Nanobody substitutions against an Actinomycetes AAA domain-containing protein

The nanobody covers a mostly helical surface of an AAA domain-containing protein from Actinomycetes, where charged and hydrophobic side chains lie close together, bordered by loops. All structures and binding effects here are computed estimates that only experiments could confirm.

Target sequence: MITIVSGIPGAGKTTVSRLLADGWPRSVHLEGDRIGAEFIVRGLLQPGDEPVEESEAQLVLRRRNTALLADSFGSAGFEVVVDDVILWPGGLRLYLDLLPSRPIRFVVLAPQLDVVAQRDAGRSKHVFEQWRHLNDQLLRWTDQPGLRLDTSGLNAETTVRIIRQRWDEALIAS

Starting nanobody (VHH): QVQLQESGGGLVQAGGSLRLSCAASGSISRILYYGWYRQAPGKQREFVAISAGGFTKYAGSVKGRFTISRDNAKNTVYLQMNSLEPEDTAVYYCNVNDREDSYWGQGTQVTVSA

Numbering is sequential along each chain and follows no antibody scheme. At the start, the binder's CDR1 lies against target Glu53, Glu56, Val60 and Leu94, while CDR2 and the framework surround target Asp97, and CDR3 reaches target Pro89 and Gln137. Each candidate carries binder substitutions and is compared with the parent, the best design so far.

1. Arg30→Thr in CDR1 with Arg99→Glu in CDR3 scores far below the parent. In the parent, Arg30 forms salt bridges with target Glu53 and Glu56, and Arg99 rests against the latter. The candidate has no reliable pose, plausibly because it removes positive charge and brings an acid to an acidic patch.

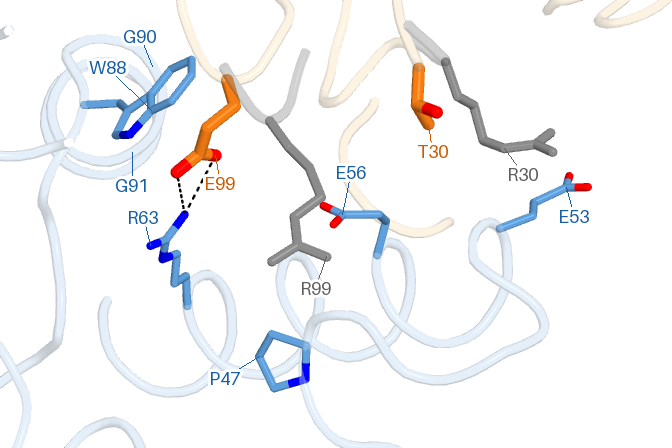
Arg30→Thr and Arg99→Glu near target Glu53 and Glu56, with old side chains gray, new ones orange and target residues blue. Throughout, dashed lines are the polar contacts of just the one model drawn; some don't hold up in repeat predictions, and the text doesn't count them.

2. Asn97→Arg with Arg99→His, both in CDR3, is computed to be very unfavorable. Asn97 only grazes target Gly90, and the new binding mode is uncertain. An arginine there might crowd the helix, while histidine lacks Arg99's reach and dependable charge.

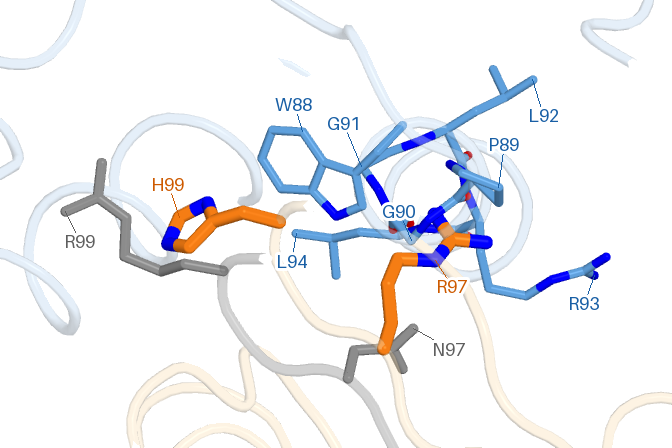
Asn97→Arg and Arg99→His overlaid on the parent's pose, near target Trp88, Gly90 and Arg93.

3. With Arg30→Ser and Leu32→His in CDR1, the modelled interaction gets stronger. Ser30 gives up the salt bridges, but His32 keeps leucine's contact with target Val60, adds Leu59 and hydrogen-bonds to Glu56 and Arg63. A polar ring seems to suit this mixed surface, and Arg30 is evidently dispensable alongside it. This becomes the parent.

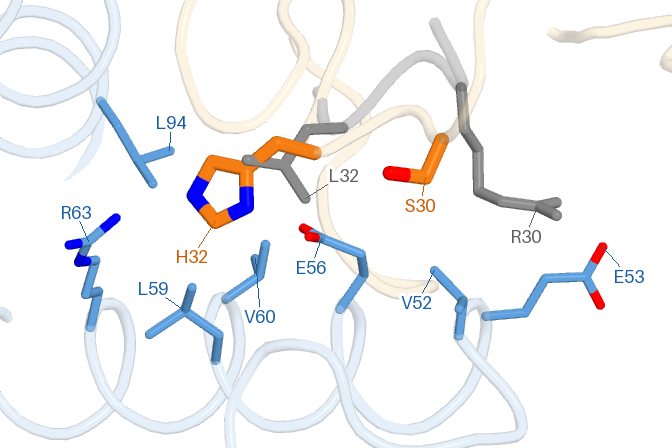
Arg30→Ser and Leu32→His beside target Glu56, Leu59, Val60 and Arg63.

4. Asp98→Phe with Glu100→Pro in CDR3 is predicted to strengthen binding greatly. Phe98, like the aspartate, only brushes target Trp88, and Pro100 keeps packing against target Gln137 but loses the hydrogen bonds to it and His133. Binder Arg99 now packs against target Trp88, and binder Tyr33 against target Arg93. Shedding two negative charges or stiffening the loop may explain the gain. Both substitutions carry forward.

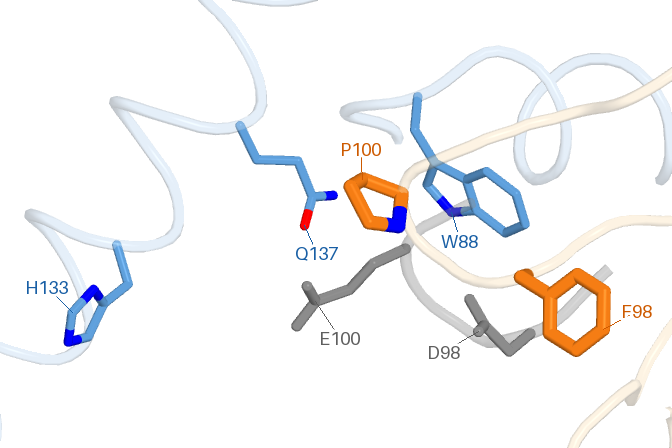
Asp98→Phe and Glu100→Pro with target Trp88, His133 and Gln137.

5. Lys57→Arg in CDR2 with Asn97→Leu in CDR3 scores far below the parent. Arg57 keeps the hydrogen bond to target Asp97's backbone and reaches target Leu98 and Pro100, while Leu97 adds target Gly90 to its Trp88 contact. Binder Tyr33 loses target Arg93, among other shifts, but the contacts do not explain so large a drop.

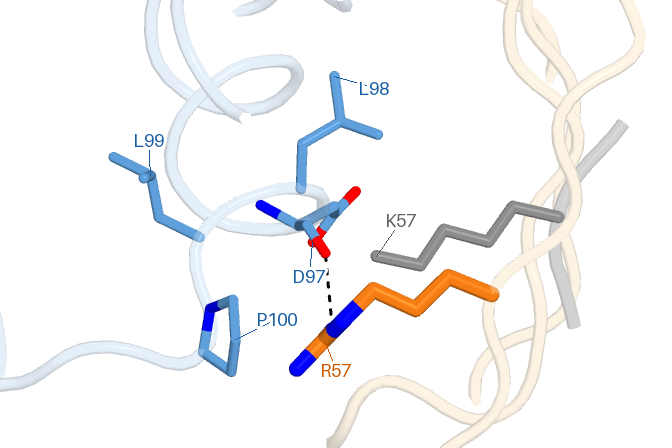
Lys57→Arg beside target Asp97, Leu98 and Pro100.

6. Tyr33→Val, Lys57→Arg, Tyr58→Glu and Asn97→Leu together are computed to be favorable. Tyr33 had packed against target Gly90, Arg93 and Leu94 and hydrogen-bonded to Asp97. Now Val33 covers target Val60 and Leu94, and binder Leu97 takes over Gly90 and Leu94. Arg57 keeps the backbone bond and touches target Pro100. Only positions 33 and 58 differ from candidate 5, and 58 makes no lasting contact, so the smaller valine probably makes room for leucine. This is the new parent.

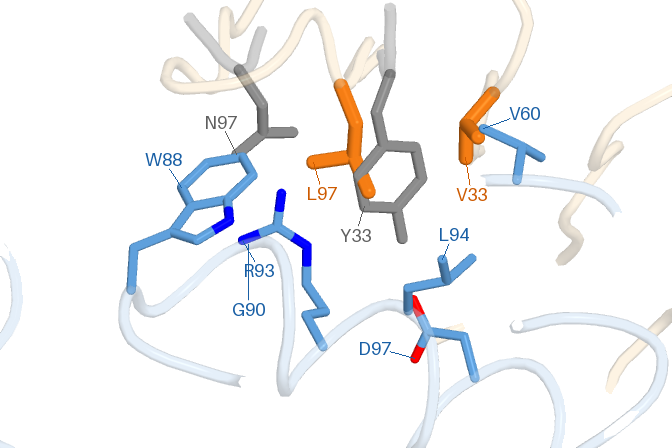
Tyr33→Val and Asn97→Leu around target Val60, Gly90 and Leu94.

7. Asn95→Ser with Leu97→Lys in CDR3 is predicted to weaken binding sharply, and no pose is dependable. Serine may be too short for Asn95's hydrogen bond to target Arg93, and lysine brings charge to where leucine covers target Gly90 and Leu94.

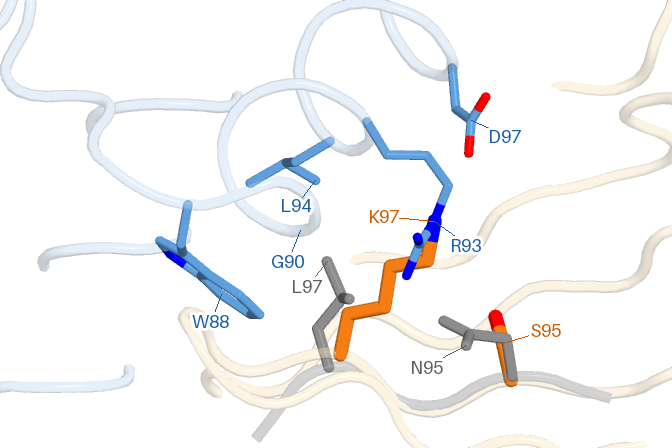
Asn95→Ser and Leu97→Lys overlaid on the parent's pose, near target Gly90, Arg93 and Leu94.

8. With Asp101→Tyr and Ser102→Tyr in CDR3, the modelled interaction gets weaker. Position 101 stays marginal. Tyr102 lies on target Trp88, Pro89 and Gly90, but the hydrogen bonds from binder Ser102 and Asn95 to target Arg93 both disappear. The added packing apparently does not repay them.

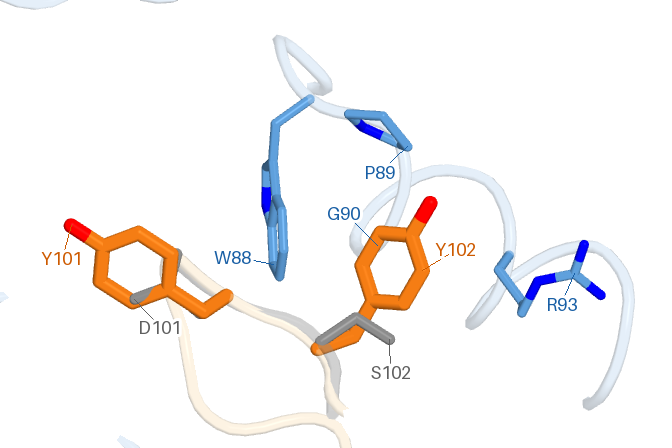
Asp101→Tyr and Ser102→Tyr near target Trp88, Pro89, Gly90 and Arg93.

9. Ala52→Tyr in CDR2 with Asn95→Glu in CDR3 scores far below the parent. Ala52's backbone hydrogen-bonds to target Arg64, perhaps leaving little room for a ring. Glutamate could in principle pair with target Arg93, as Asn95 does, but the candidate's placement is too uncertain to tell.

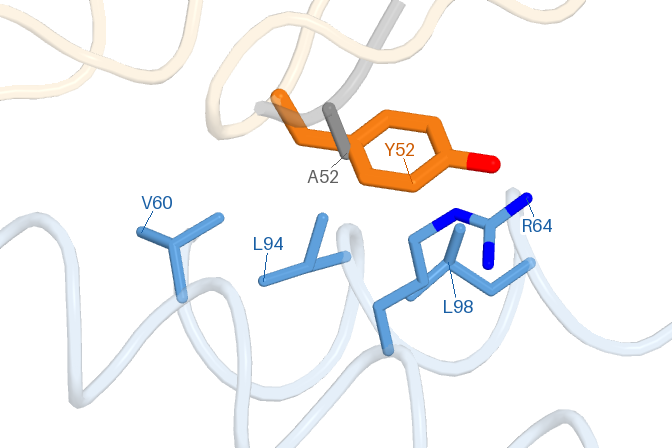
Ala52→Tyr among target Val60, Arg64, Leu94 and Leu98.

10. Val33→Ile, Ile50→Leu, Arg57→Gly and Ser102→Arg are computed to be strongly unfavorable, leaving no trustworthy pose. The first two reshape side chains fitted against target Val60, Leu94, Asp97 and Leu98. Glycine removes the side chain that bonds to target Asp97, and Arg102 may repel target Arg93. No single cause can be isolated.

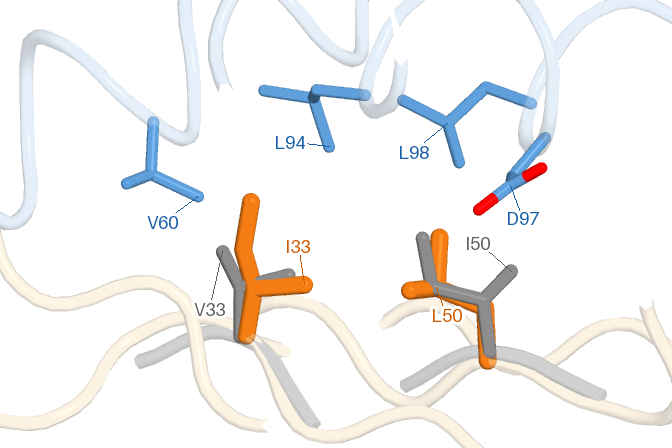
Val33→Ile and Ile50→Leu overlaid on the parent's pose, with target Val60, Leu94, Asp97 and Leu98.

11. Ser29→Tyr, Ser30→Asp, Pro100→Leu and Ser102→Asn are predicted to weaken binding greatly. In the parent, only Ser102 makes a firm contact, with target Arg93, while the two CDR1 serines skim target Glu53. Repulsion between Asp30 and that glutamate is possible, though there is no settled pose to check.

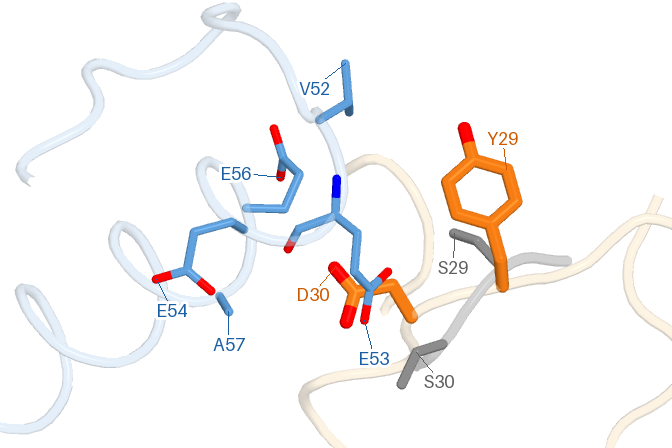
Ser29→Tyr and Ser30→Asp overlaid on the parent's pose, near target Glu53 and Glu56.

12. Restoring two starting residues, Val33→Tyr and Pro100→Glu, makes the modelled interaction much weaker. The pose is unresolved. Replacing the valine that sits on target Val60 and Leu94 recreates the binder Tyr33 and Leu97 pairing of candidate 5, which fits the crowding idea, although losing the proline may also matter.

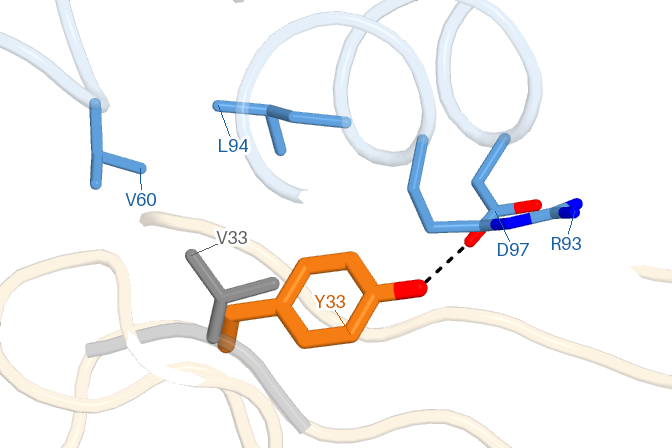
Val33→Tyr with target Val60, Arg93, Leu94 and Asp97.

13. Gly54→Arg in CDR2 with Asn95→Val in CDR3 scores below the parent. Position 54 has no lasting contact either way, and valine cannot make Asn95's hydrogen bond to target Arg93. Binder Gly53 also loses its backbone bond to target Arg64, so either substitution could be responsible.

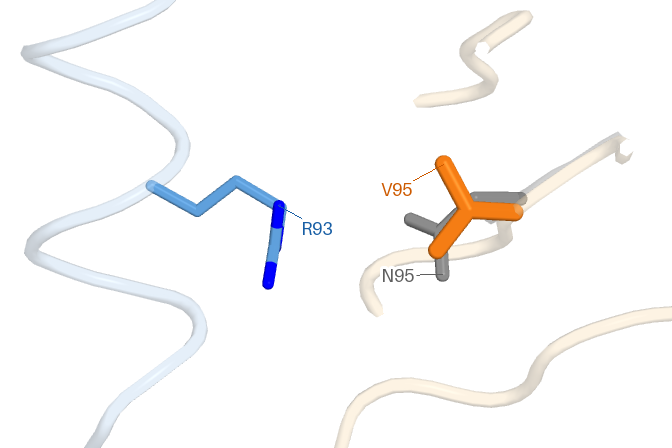
Asn95→Val beside target Arg93.

14. Phe55→Arg in CDR2 with Arg99→Lys in CDR3 is computed to be highly unfavorable, with no credible pose. Phe55 packs against target Arg64, Leu68 and Leu98, a poor setting for another positive charge. Lysine keeps the charge of Arg99's salt bridge to target Glu56 but may pack less well against Leu59 and Trp88.

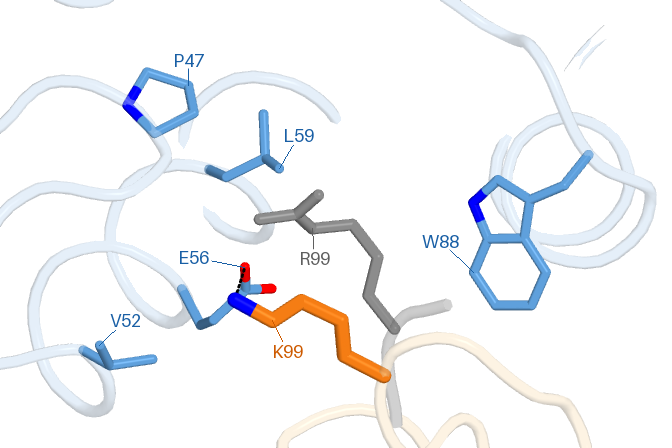
Arg99→Lys near target Glu56, Leu59 and Trp88.

15. With Val33→Asn, Gly54→Leu, Arg57→Phe and Leu97→Phe, the modelled interaction gets far weaker. The nanobody shifts, and Phe57 lands on target Val60, Leu61 and Arg64, leaving the bond to target Asp97 behind. Leu54 makes no lasting contact, and Asn33 and Phe97 only skim the surface. Losing the aliphatic pair on target Leu94 probably contributes.

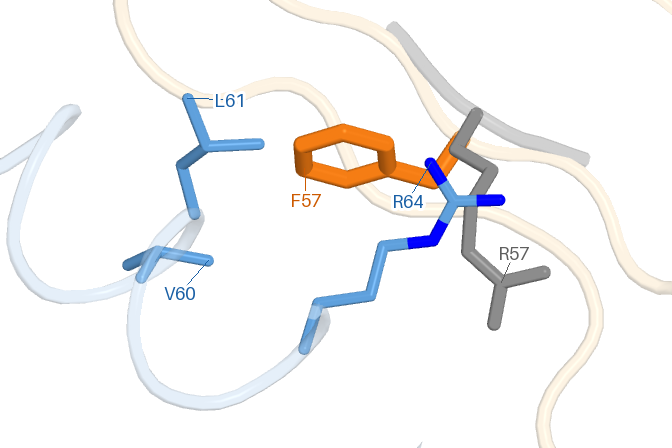
Arg57→Phe with target Val60, Leu61 and Arg64, the parent overlaid on the new pose.

16. Arg57→Lys with Pro100→Glu scores far below the parent and yields no reliable pose. Lysine made the same bond to target Asp97 in earlier designs, and binder Pro100 hardly touches the target. The glutamate, shared with candidate 12, may alter the loop's shape or charge, but contacts do not settle this.

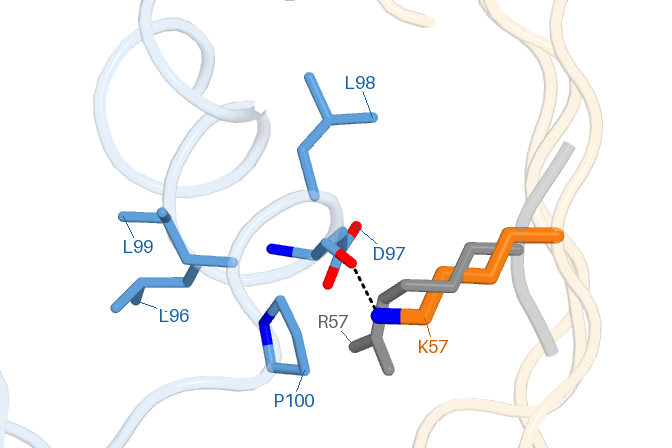
Arg57→Lys beside target Asp97, Leu98 and Pro100.

17. Ser30→Ala in CDR1 with Ala52→Gly in CDR2 is predicted to weaken binding. Position 30 remains peripheral, while Gly52 loses the backbone bond to target Arg64. Binder His32, Val33 and Ile50 each lose a packing contact, suggesting that a more flexible CDR2 loosens the fit.

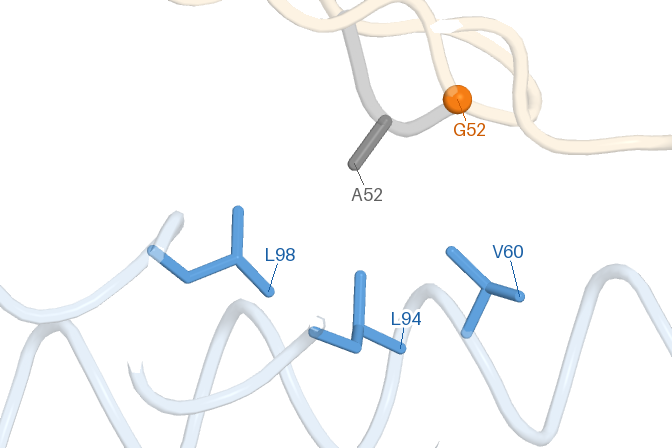
Ala52→Gly near target Val60, Leu94 and Leu98.

18. Pro100→Met with Ser102→Phe in CDR3 is computed to be unfavorable. Met100 packs against target Trp88 and Phe102 against target Gly90 and Arg93, but serine's hydrogen bond to Arg93 is gone. As in candidate 8, a ring at 102 seems a poor exchange for that bond.

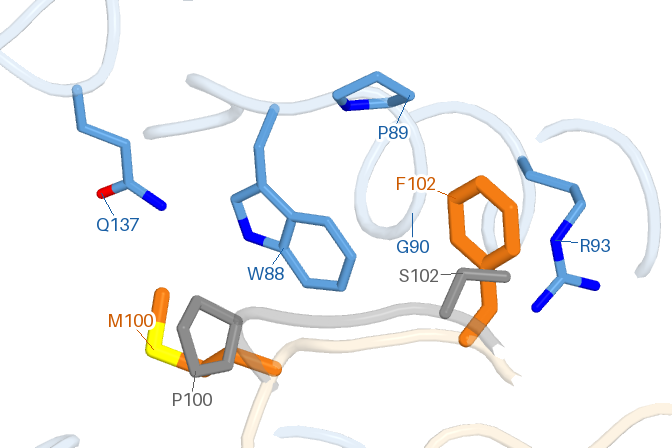
Pro100→Met and Ser102→Phe with target Trp88, Gly90 and Arg93.

Candidate 6 is the best design overall. It scores far above the start and has a confidently predicted interface. It carries Arg30→Ser, Leu32→His, Tyr33→Val, Lys57→Arg, Tyr58→Glu, Asn97→Leu, Asp98→Phe and Glu100→Pro.

Final nanobody: QVQLQESGGGLVQAGGSLRLSCAASGSISSIHVYGWYRQAPGKQREFVAISAGGFTREAGSVKGRFTISRDNAKNTVYLQMNSLEPEDTAVYYCNVLFRPDSYWGQGTQVTVSA

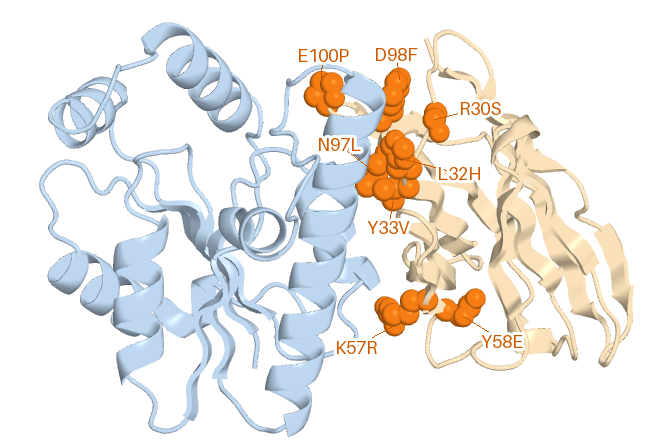
The whole final complex, with the target pale blue, the binder pale orange and side chains that differ from the start as orange spheres.

The predictions favor a hydrophobic center with polar contacts around it, though substitutions always came in groups and single-position preferences are inferred. Binder Val33 and Leu97 provide aliphatic cover for target Val60, Gly90 and Leu94, with His32 alongside on target Glu56, Ala57 and Val60. Binder Ile50 and Phe55 pack against target Leu98, and framework Tyr37, Phe47 and CDR2 Arg57 hold target Asp97.

At the edges, the models favor binder Arg99 against target Glu56 and Trp88, small hydrogen-bonding side chains at binder 95 and 102 for target Arg93, and binder Ala52 and Gly53 presenting their backbone to target Arg64. Binder Phe98 and Pro100 are favored together despite little direct contact. The predictions argue against pairing Tyr33 with Leu97, placing charge at binder 55 or 97, adding acids near target Glu53 and Glu56, and trading hydrogen bonds to target Arg93 for bulk.